Mutations in an antibody Fv directed at a GCN5-like N-acetyltransferase

The target was a GCN5-like N-acetyltransferase, with this sequence: MIVIQSPRLQLSQFQMRDAQEVFGCITPAIARFMPWEPPSWSEYVTRCEKRVQAPEPNKFSFVVRRLDNRECLGMASLEDADSVSPVLGLWLKESAHGQGFGREVVAALVEWGHATLGKGSFIYPVAIQNIASRRIAENLHGEIIGNRTNPKYDSVVYRIPFYESPNSQFS

The starting Fv, numbered sequentially along each chain, was: VH: QVQLKESGPGLVAPSQSLSITCTVSGFSLTDYTINWVRQPPEKGLEWLGMILPLGSQLYNSALKSRLSITKDNSKSQVFLKMNSLQTDDTARYYCAMDEDDRGLGYWGQGTLVTVSA VL: NIMMTQSPSSLAVSAGEKVTMSCKSSQSLFLISKQKNYLAWYQQKPGQSPKLLIYWASNRDSGVPDRFTGSGSGTDFTLTINSVQTEDLAVYYCHQRLGEPTFGGGTKLEIK

Co-folded model of the target and the binder:
């Protein structure tokens, strides 16, 4: 089971026992900038069972939890892991917003994807109006490389490079 | 014709474990989710958990530390285990076939479990 | 969890009368993907197992008499029995599966 740790968070591979807590985090507000609508509990648990029993190749799905109290905050993903630039996904529950967790998750996934999968850059599609997610990408040195139209909204597509920590001392 | 029948111990002492078997016919456990629901005497219905076609289990979040649901597809049986029984676990325990978004269309007759010292 | 509140807890009517009972949820049961309310009603007659009456808030299950009507949307739902029959003596439960499944506390219908 894959586990990724950051200063305040743990990202662990999704398991069926996580389904109820993750489902409890989904709201219409979160779905506003996602390519899906909130599912019913029945739809969600059926989808989760299929995901766990027949996982898609080159897709990694992680539950985001706080280290200090194990609170479930949402989901993160890395898709198309065999491509030159895998695709990042993230959503966090509303009460977890505005605390720097989104940036921490994306940074942790980029570091893991580089160290484990050998990737040098990552694709992060973001709804144009999702200012918070756009700032995450830009703070991680992401640059816009294109646009995408979705049924619900238009997106900008960021490419986020793996970037060595600024506190590395060298000449 | 779809049928479900629960079989349980009747009387159980506090702190012991409960085991109930749901035997089904008229459908395959590989096609349908089975739910467990209980009803204390003169009280309402409480969902306990479910087992999905591929064998995954989900539980009532308040009770999940005490519950275990398993099945044997070849015997058409679903098993409910509940640990650390207390007197307020006295109830009629039902299994029901889940018809997806339509709901719980077929129920067993239920089996009464009394938790008494 | 989504809490389900039913009212009244009990009522008594004469055969032939119209009965309404209420079910309220702590959050909307409207499922956007299906454009329907994910709310069911169950009937439990004395000594019997629950029986599904209504799904999607207003759809009668097979074999359910026309006198049973489900209505409402969002957080407020009603079960109506247009002309109560003596065999309708039961407790009626609403049930949601939009979230982790929960039942209402029930409405007991008695026939005078």
């Amino acid at each position: 089971m894959i586990v990724i740790q950051s200063p305040r968070l743990q990202l662990s591979q999704f398991q069926m026992r996580d389904a109820q807590e993750v489902f409890g985090c989904i709201t219409p507000a979160i779905a506003r900038f996602m390519p899906w609508e909130p599912p019913s509990w029945s739809e969600y648990v059926t989808r989760c069972e299929k995901r766990v029993q027949a996982p898609e190749p080159n897709k990694f799905s992680f539950v985001v939890r706080r280290l200090d109290n194990r609170e479930c905050l949402g989901m993160a993903s890395l898709e198309d892991a065999d491509s030159v630039s895998p695709v990042l996904g993230l959503w966090l529950k509303e009460s977890a917003h505005g605390q720097g967790f989104g940036r921490e998750v994306v940074a942790a996934l980029v570091e893991w994807g580089h160290a484990t999968l050998g990737k040098g850059s990552f694709i992060y599609p973001v709804a144009i109006q999702n200012i918070a997610s756009r700032r995450i990408a830009e703070n991680l040195h992401g640059e816009i490389i294109g646009n995408r139209t979705n049924p619900k909204y238009d997106s900008v597509v960021y490419r986020i490079p793996f970037y060595e920590s600024p506190n590395s001392q060298f000449s | 014709q779809v049928q479900l029948k629960e079989s349980g111990p009747g009387l159980v002492a506090p702190s012991q474990s409960l085991s109930i078997t749901c035997t089904v016919s008229g459908f395959s456990l590989t096609d349908y989710t089975i739910n467990w629901v209980r009803q204390p005497p003169e009280k309402g219905l409480e969902w306990l958990g479910m087992i999905l076609p591929l064998g995954s289990q989900l539980y009532n979040s308040a009770l999940k530390s005490r519950l275990s649901i398993t099945k044997d597809n070849s015997k058409s049986q679903v098993f409910l285990k509940m640990n650390s029984l207390q007197t307020d676990d006295t109830a009629r325990y039902y299994c029901a076939m889940d018809e997806d978004d339509r709901g719980l269309g077929y129920w067993g007759q239920g089996t009464l479990v009394t938790v008494s010292a | 969890n989504i809490m389900m509140t039913q009212s009244p807890s009990s009522l008594a009517v004469s055969a032939g009368e119209k009965v309404t009972m209420s079910c309220k949820s702590s959050q909307s049961l409207f499922l956007i993907s299906k454009q329907k309310n994910y709310l069911a009603w169950y009937q439990q007659k004395p000594g019997q197992s629950p029986k599904l009456l209504i799904y999607w808030a207003s759809n009668r299950d097979s074999g359910v008499p026309d006198r049973f009507t489900g209505s409402g949307s969002g957080t407020d739902f009603t079960l109506t029995i247009n002309s109560v029959q003596t065999e309708d003596l039961a407790v009626y439960y609403c049930h949601q599966r939009l979230g982790e499944p929960t039942f209402g506390g029930g409405t007991k219908l008695e026939i005078k």

All structures and outcomes described here came from computation, and none was measured in the laboratory.

The first mutant changed heavy-chain leucine 58 to serine, light-chain leucine 31 to proline and light-chain leucine 98 to tyrosine. Predicted binding was greatly reduced from that of the starting design, which remained the baseline. Heavy-chain Leu58 had lain against target Met16, Gln20, Trp41 and Val45. Light-chain Leu31 had covered target Pro39 and Ser40, while light-chain Leu98 had touched Ser40 and shared a backbone hydrogen bond with Trp41. The mutant could not be placed reliably, and no single mutation could be blamed.

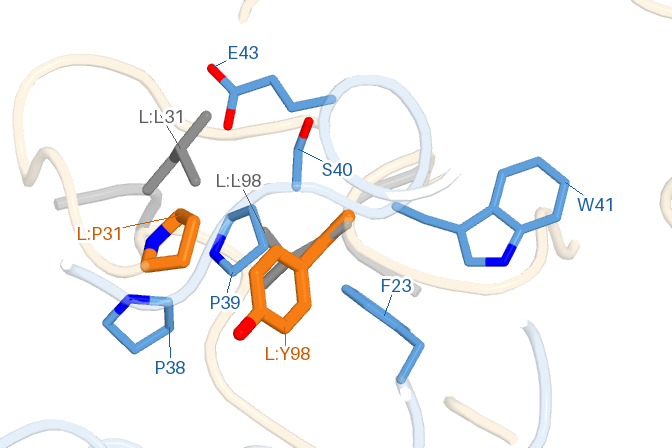
Light-chain leucine 98 to tyrosine and leucine 31 to proline, overlaid on the baseline pose, with old side chains gray, new ones orange, and target residues including Pro39, Ser40 and Trp41 blue. Here and below, any dashes link polar atoms that lie close in one sampled model; the description keeps to bonds found in a majority of the models.

Heavy-chain leucine 58 to phenylalanine, made alone, came out behind in the prediction. The side chain remained hydrophobic, but the modelled complex was too uncertain to show what became of the leucine's contacts.

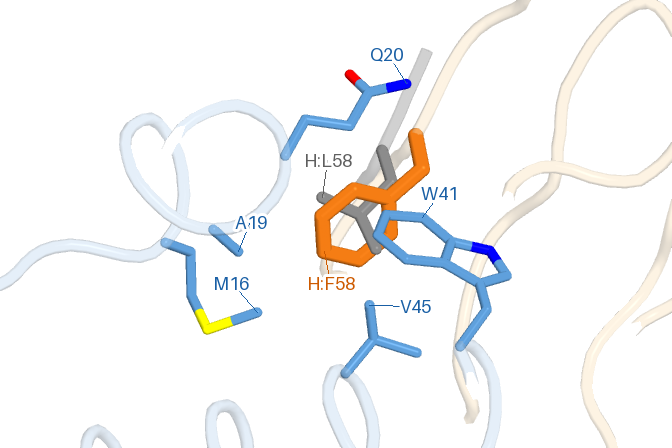
Heavy-chain leucine 58 to phenylalanine, with target Met16, Ala19, Gln20, Trp41 and Val45.

Changing heavy-chain leucine 52 to isoleucine made the Fv far less likely to bind, by the model. This CDR-H2 leucine had rested on Val45 and Glu49 in a target helix. Branching nearer the backbone may have spoiled that fit, though no dependable pose was available to confirm it.

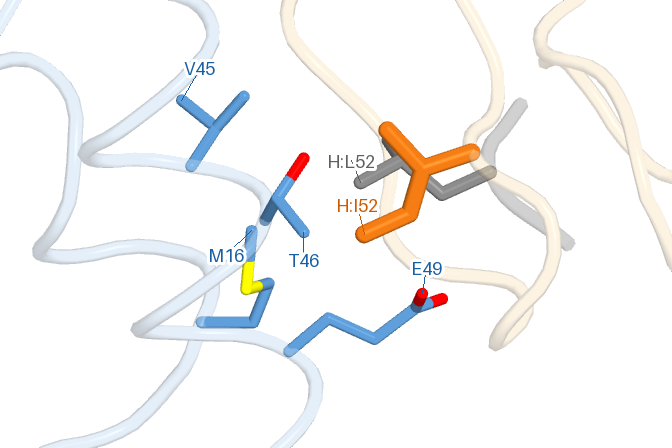
Heavy-chain leucine 52 to isoleucine, overlaid on the baseline pose beside target Val45, Thr46 and Glu49.

With heavy-chain aspartate 101 changed to glutamate, predicted binding improved, and this mutant became the baseline. The CDR-H3 aspartate had sat near the like charge of target Glu43. Glutamate instead formed hydrogen bonds with target Ser40 and Ser42, although heavy-chain Trp47 lost its contact with target Trp41. The extra methylene probably let the carboxylate trade a repulsive neighbor for polar partners.

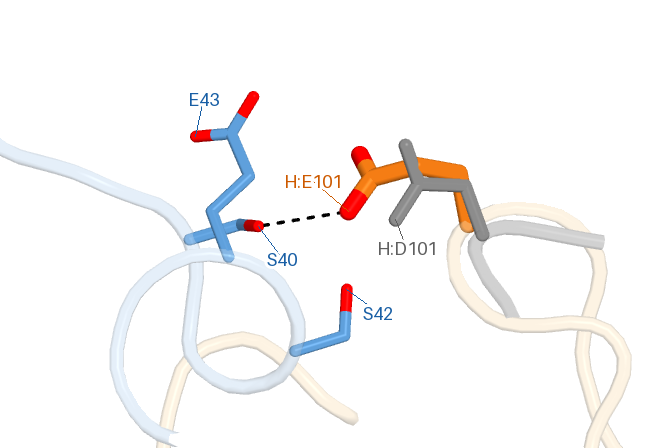
Heavy-chain aspartate 101 to glutamate, with target Ser40, Ser42 and Glu43.

The next mutant combined heavy-chain glutamate 101 to isoleucine, light-chain tyrosine 38 to glycine and light-chain glutamate 100 to asparagine. It came out far behind in the prediction. Isoleucine could not supply the hydrogen bonds to the two target serines, and glycine removed the ring that had leaned on Ser40. Asparagine kept a hydrogen bond to target Gln20, but heavy-chain Leu58 and Tyr59 lost hold of that residue. New contacts, including one between heavy-chain Asp100 and target Ser42, evidently did not compensate.

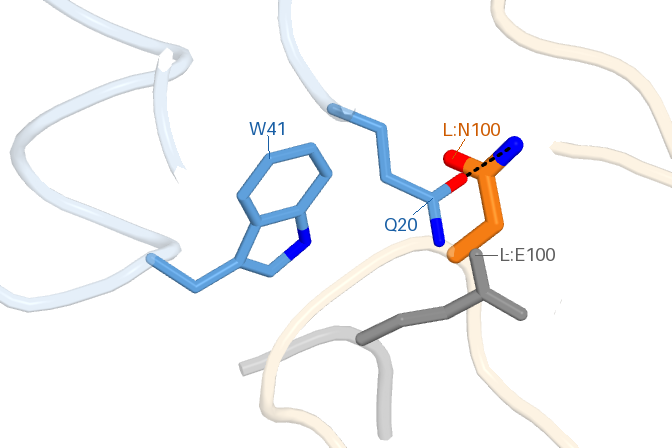
Light-chain glutamate 100 to asparagine, with target Gln20 and Trp41.

Heavy-chain glutamine 57 to proline, heavy-chain leucine 58 to phenylalanine and light-chain glutamate 100 to proline were then made together. The mutant came out ahead in the prediction, and all three entered the baseline. Light-chain Pro100 exchanged a hydrogen bond to target Gln20 for packing against Gln20, Phe23 and Trp41. Heavy-chain Phe58 retained target Met16, Trp41 and Val45 and reached Ala19 in place of Gln20, while heavy-chain Pro57 made no lasting contact. Better nonpolar coverage may have outweighed several lost hydrogen bonds. Since the phenylalanine alone had been unfavorable, the gain appeared to depend on the other changes present.

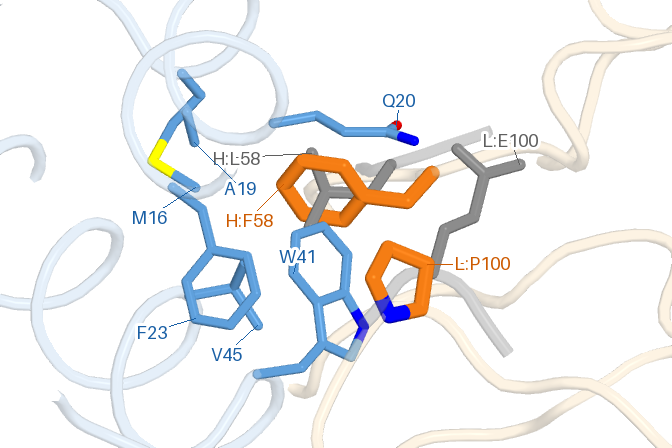
Heavy-chain leucine 58 to phenylalanine and light-chain glutamate 100 to proline, with target Met16, Ala19, Gln20, Phe23, Trp41 and Val45.

Heavy-chain leucine 54 to proline reduced predicted binding. Proline still touched target Glu49 and Gln53, but the backbone hydrogen bond to Glu49 disappeared, as did the one from neighboring heavy-chain Gly55. Proline has no amide hydrogen and restricts the backbone, so it probably disturbed the loop's grip on this glutamate.

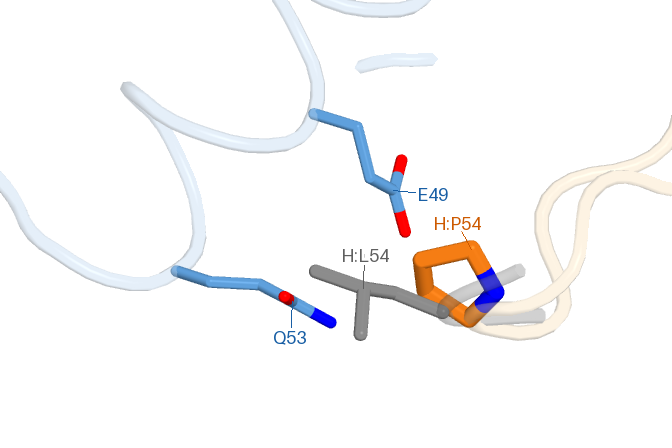
Heavy-chain leucine 54 to proline, with target Glu49 and Gln53.

In the same heavy-chain loop, leucine 54 to methionine, glycine 55 to glutamate and serine 56 to tyrosine together left the Fv less likely to bind, by the model. Methionine preserved the leucine's contacts, but the other two positions lost their hydrogen bonds to target Glu49. The tyrosine stayed against target Met16 and bonded to the backbone of Arg17. The looser hold on Glu49 was a plausible cause, though the mutations were not separated.

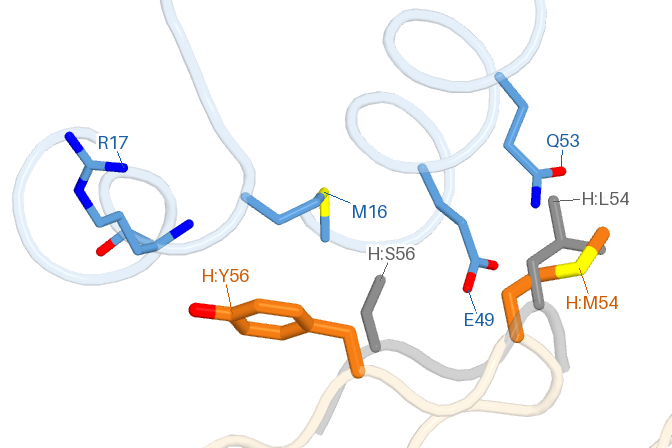
Heavy-chain serine 56 to tyrosine and leucine 54 to methionine, with target Met16, Arg17, Glu49 and Gln53.

A mutant carrying heavy-chain leucine 54 to isoleucine, light-chain tyrosine 38 to phenylalanine and light-chain leucine 98 to phenylalanine fell far behind in the prediction. The isoleucine still met target Glu49 and Gln53, yet heavy-chain positions 54 to 56 all lost their hydrogen bonds to Glu49. Light-chain Phe38 stayed on target Ser40, whereas light-chain Phe98 left that serine and kept only the backbone bond to Trp41. Losses on either chain could have contributed.

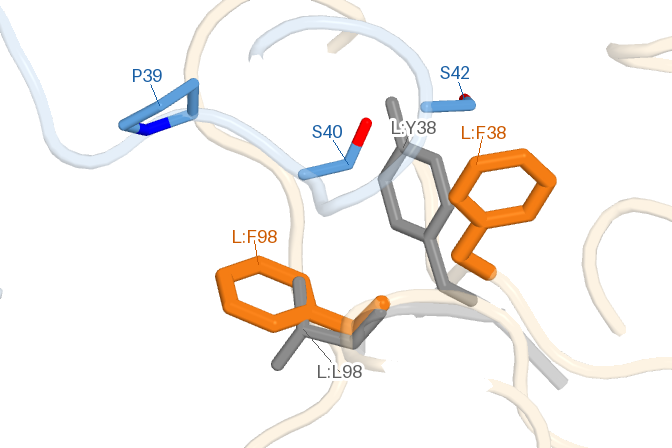
Light-chain leucine 98 to phenylalanine and tyrosine 38 to phenylalanine, with target Pro39, Ser40 and Ser42.

When heavy-chain serine 56 was changed to valine, predicted binding dropped sharply. Valine maintained the packing against target Met16 and Glu49 and the backbone bond to Glu49. Only the side-chain hydrogen bond was missing, which suggested that pairing a small hydroxyl with this carboxylate mattered greatly.

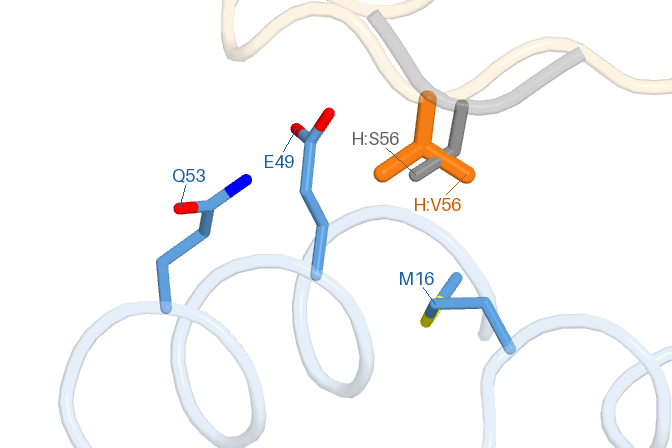
Heavy-chain serine 56 to valine, with target Met16, Glu49 and Gln53.

Heavy-chain leucine 54 to aspartate came out behind in the prediction. Aspartate kept its backbone bond to target Glu49 but set a negative charge beside it and no longer touched Gln53. Heavy-chain Gly55 and Ser56 lost their hydrogen bonds to Glu49, consistent with repulsion unsettling the site.

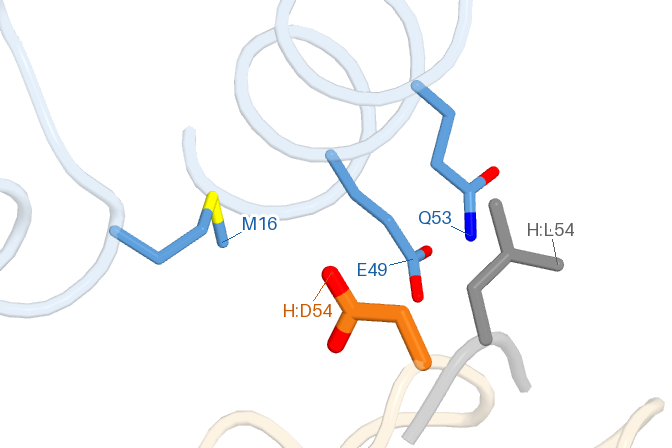
Heavy-chain leucine 54 to aspartate, with target Met16, Glu49 and Gln53.

In CDR-L1, light-chain leucine 31 to phenylalanine gave a mutant less likely to bind, by the model. The ring covered target Pro39 and Ser40 as before and extended to Glu43, while light-chain Ser33 parted from target Glu37. This exchange did not clearly explain the result.

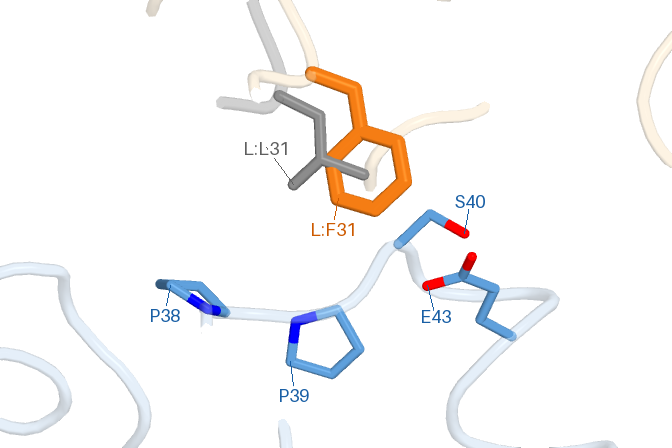
Light-chain leucine 31 to phenylalanine, with target Pro38, Pro39, Ser40 and Glu43.

Returning heavy-chain phenylalanine 58 to leucine while changing light-chain leucine 98 to valine reduced predicted binding. The restored leucine did not reach target Ala19. The valine merely grazed target Phe23 and Trp41, without the packing on Ser40 or the backbone bond to Trp41. Light-chain Arg97 gained a hydrogen bond to target Ser42, apparently too little to offset the losses from the two smaller side chains.

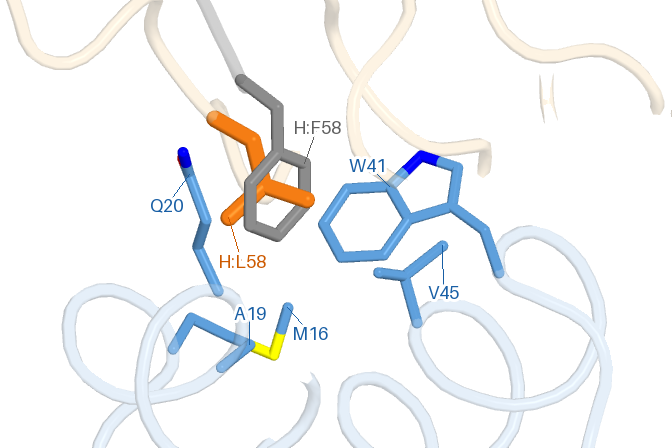
Heavy-chain phenylalanine 58 to leucine, with target Met16, Ala19, Trp41 and Val45.

Light-chain proline 100 to asparagine made binding far less likely, by the model. Asparagine touched and hydrogen-bonded to target Gln20 but gave up Phe23 and Trp41. Heavy-chain Met50 also lost target Trp41, and light-chain Leu31 and Leu98 lost target Pro39 and Ser40, respectively. This single mutation suggested that the proline both covered the aromatic patch and helped seat the surrounding residues.

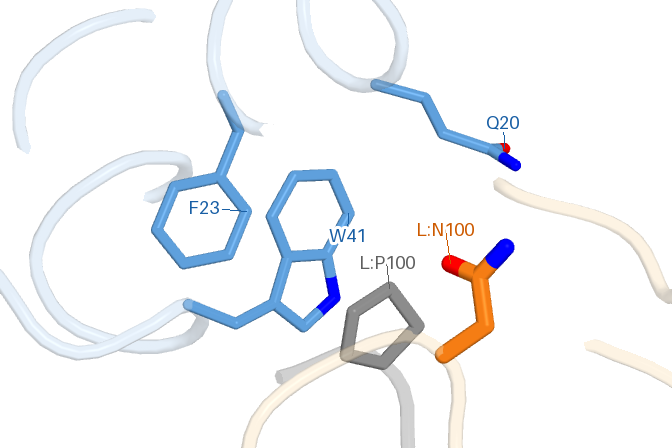
Light-chain proline 100 to asparagine, with target Gln20, Phe23 and Trp41.

Changing heavy-chain methionine 50 to tyrosine lowered predicted binding. Packing against target Trp41 gave way to a hydrogen bond with it. The indole seemed better served by a flexible nonpolar neighbor than by a rigid ring with a polar tip.

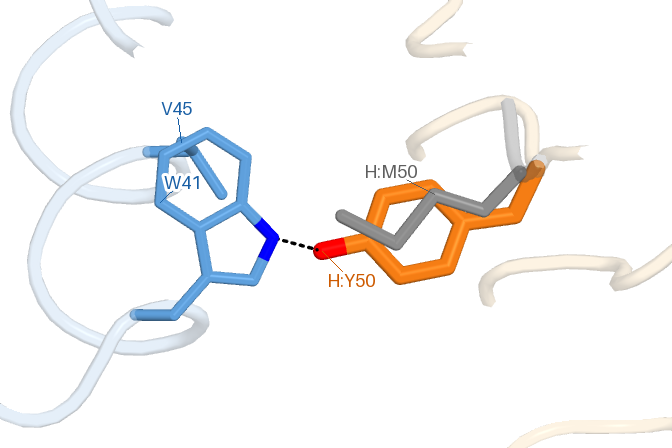
Heavy-chain methionine 50 to tyrosine, with target Trp41 and Val45.

Heavy-chain proline 53 to glutamate, paired with light-chain arginine 97 to asparagine, came out ahead in the prediction, and both were kept. Both positions lay at the margin of the interface before and after: the glutamate only brushed target Thr46 and Glu49, and the asparagine target Trp41. Heavy-chain Glu101 gained packing against target Ser42, but these small shifts neither explained the improvement nor assigned it to one mutation.

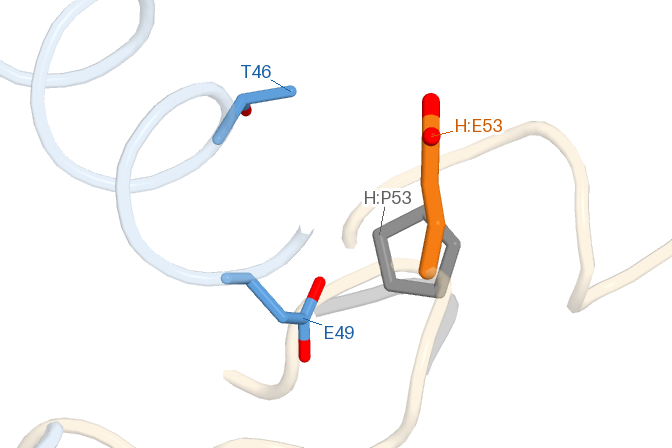
Heavy-chain proline 53 to glutamate, with target Thr46 and Glu49.

That mutant was the best design overall, with predicted binding greatly improved over the start and a confidently modelled interface. It carried heavy-chain Glu53, Pro57, Phe58 and Glu101, with light-chain Asn97 and Pro100.

Its sequence was: VH: QVQLKESGPGLVAPSQSLSITCTVSGFSLTDYTINWVRQPPEKGLEWLGMILELGSPFYNSALKSRLSITKDNSKSQVFLKMNSLQTDDTARYYCAMDEDERGLGYWGQGTLVTVSA VL: NIMMTQSPSSLAVSAGEKVTMSCKSSQSLFLISKQKNYLAWYQQKPGQSPKLLIYWASNRDSGVPDRFTGSGSGTDFTLTINSVQTEDLAVYYCHQNLGPPTFGGGTKLEIK

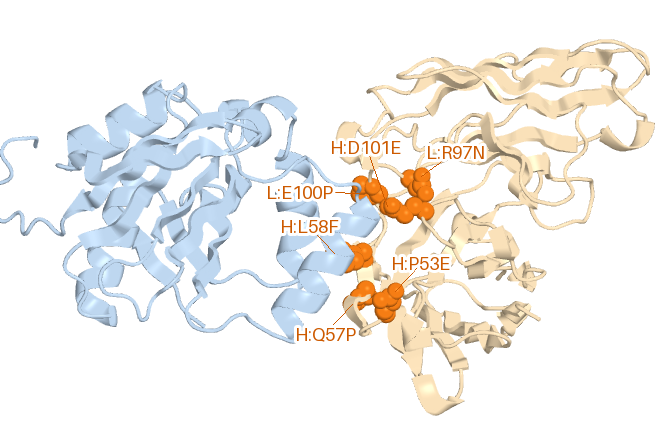
The whole final complex, with the target pale blue, the binder pale orange and the side chains that differ from the start as orange spheres.

Taken together, the predictions favored a binder that held three neighboring sites. Around target Trp41, Met16 and Val45, they favored nonpolar packing from heavy-chain Met50 and Leu52 and light-chain Pro100, with heavy-chain Phe58 accepted only in combination. At target Glu49, they favored heavy-chain Leu54, Gly55 and Ser56, which offered backbone hydrogen bonds and a small hydroxyl side chain. Along target Pro39 to Ser42, they favored the reach of glutamate at heavy-chain position 101, alongside light-chain Leu31, Tyr38 and Leu98, the last also bonding to the Trp41 backbone. They disfavored an aspartate close to target Glu43 or Glu49, loop changes that broke the hydrogen bonds to Glu49, and trading packing on Trp41 for a polar contact. Even conservative hydrophobic substitutions at heavy-chain Leu52 and light-chain Leu31 reduced predicted binding, so shape appeared to matter as much as chemical class.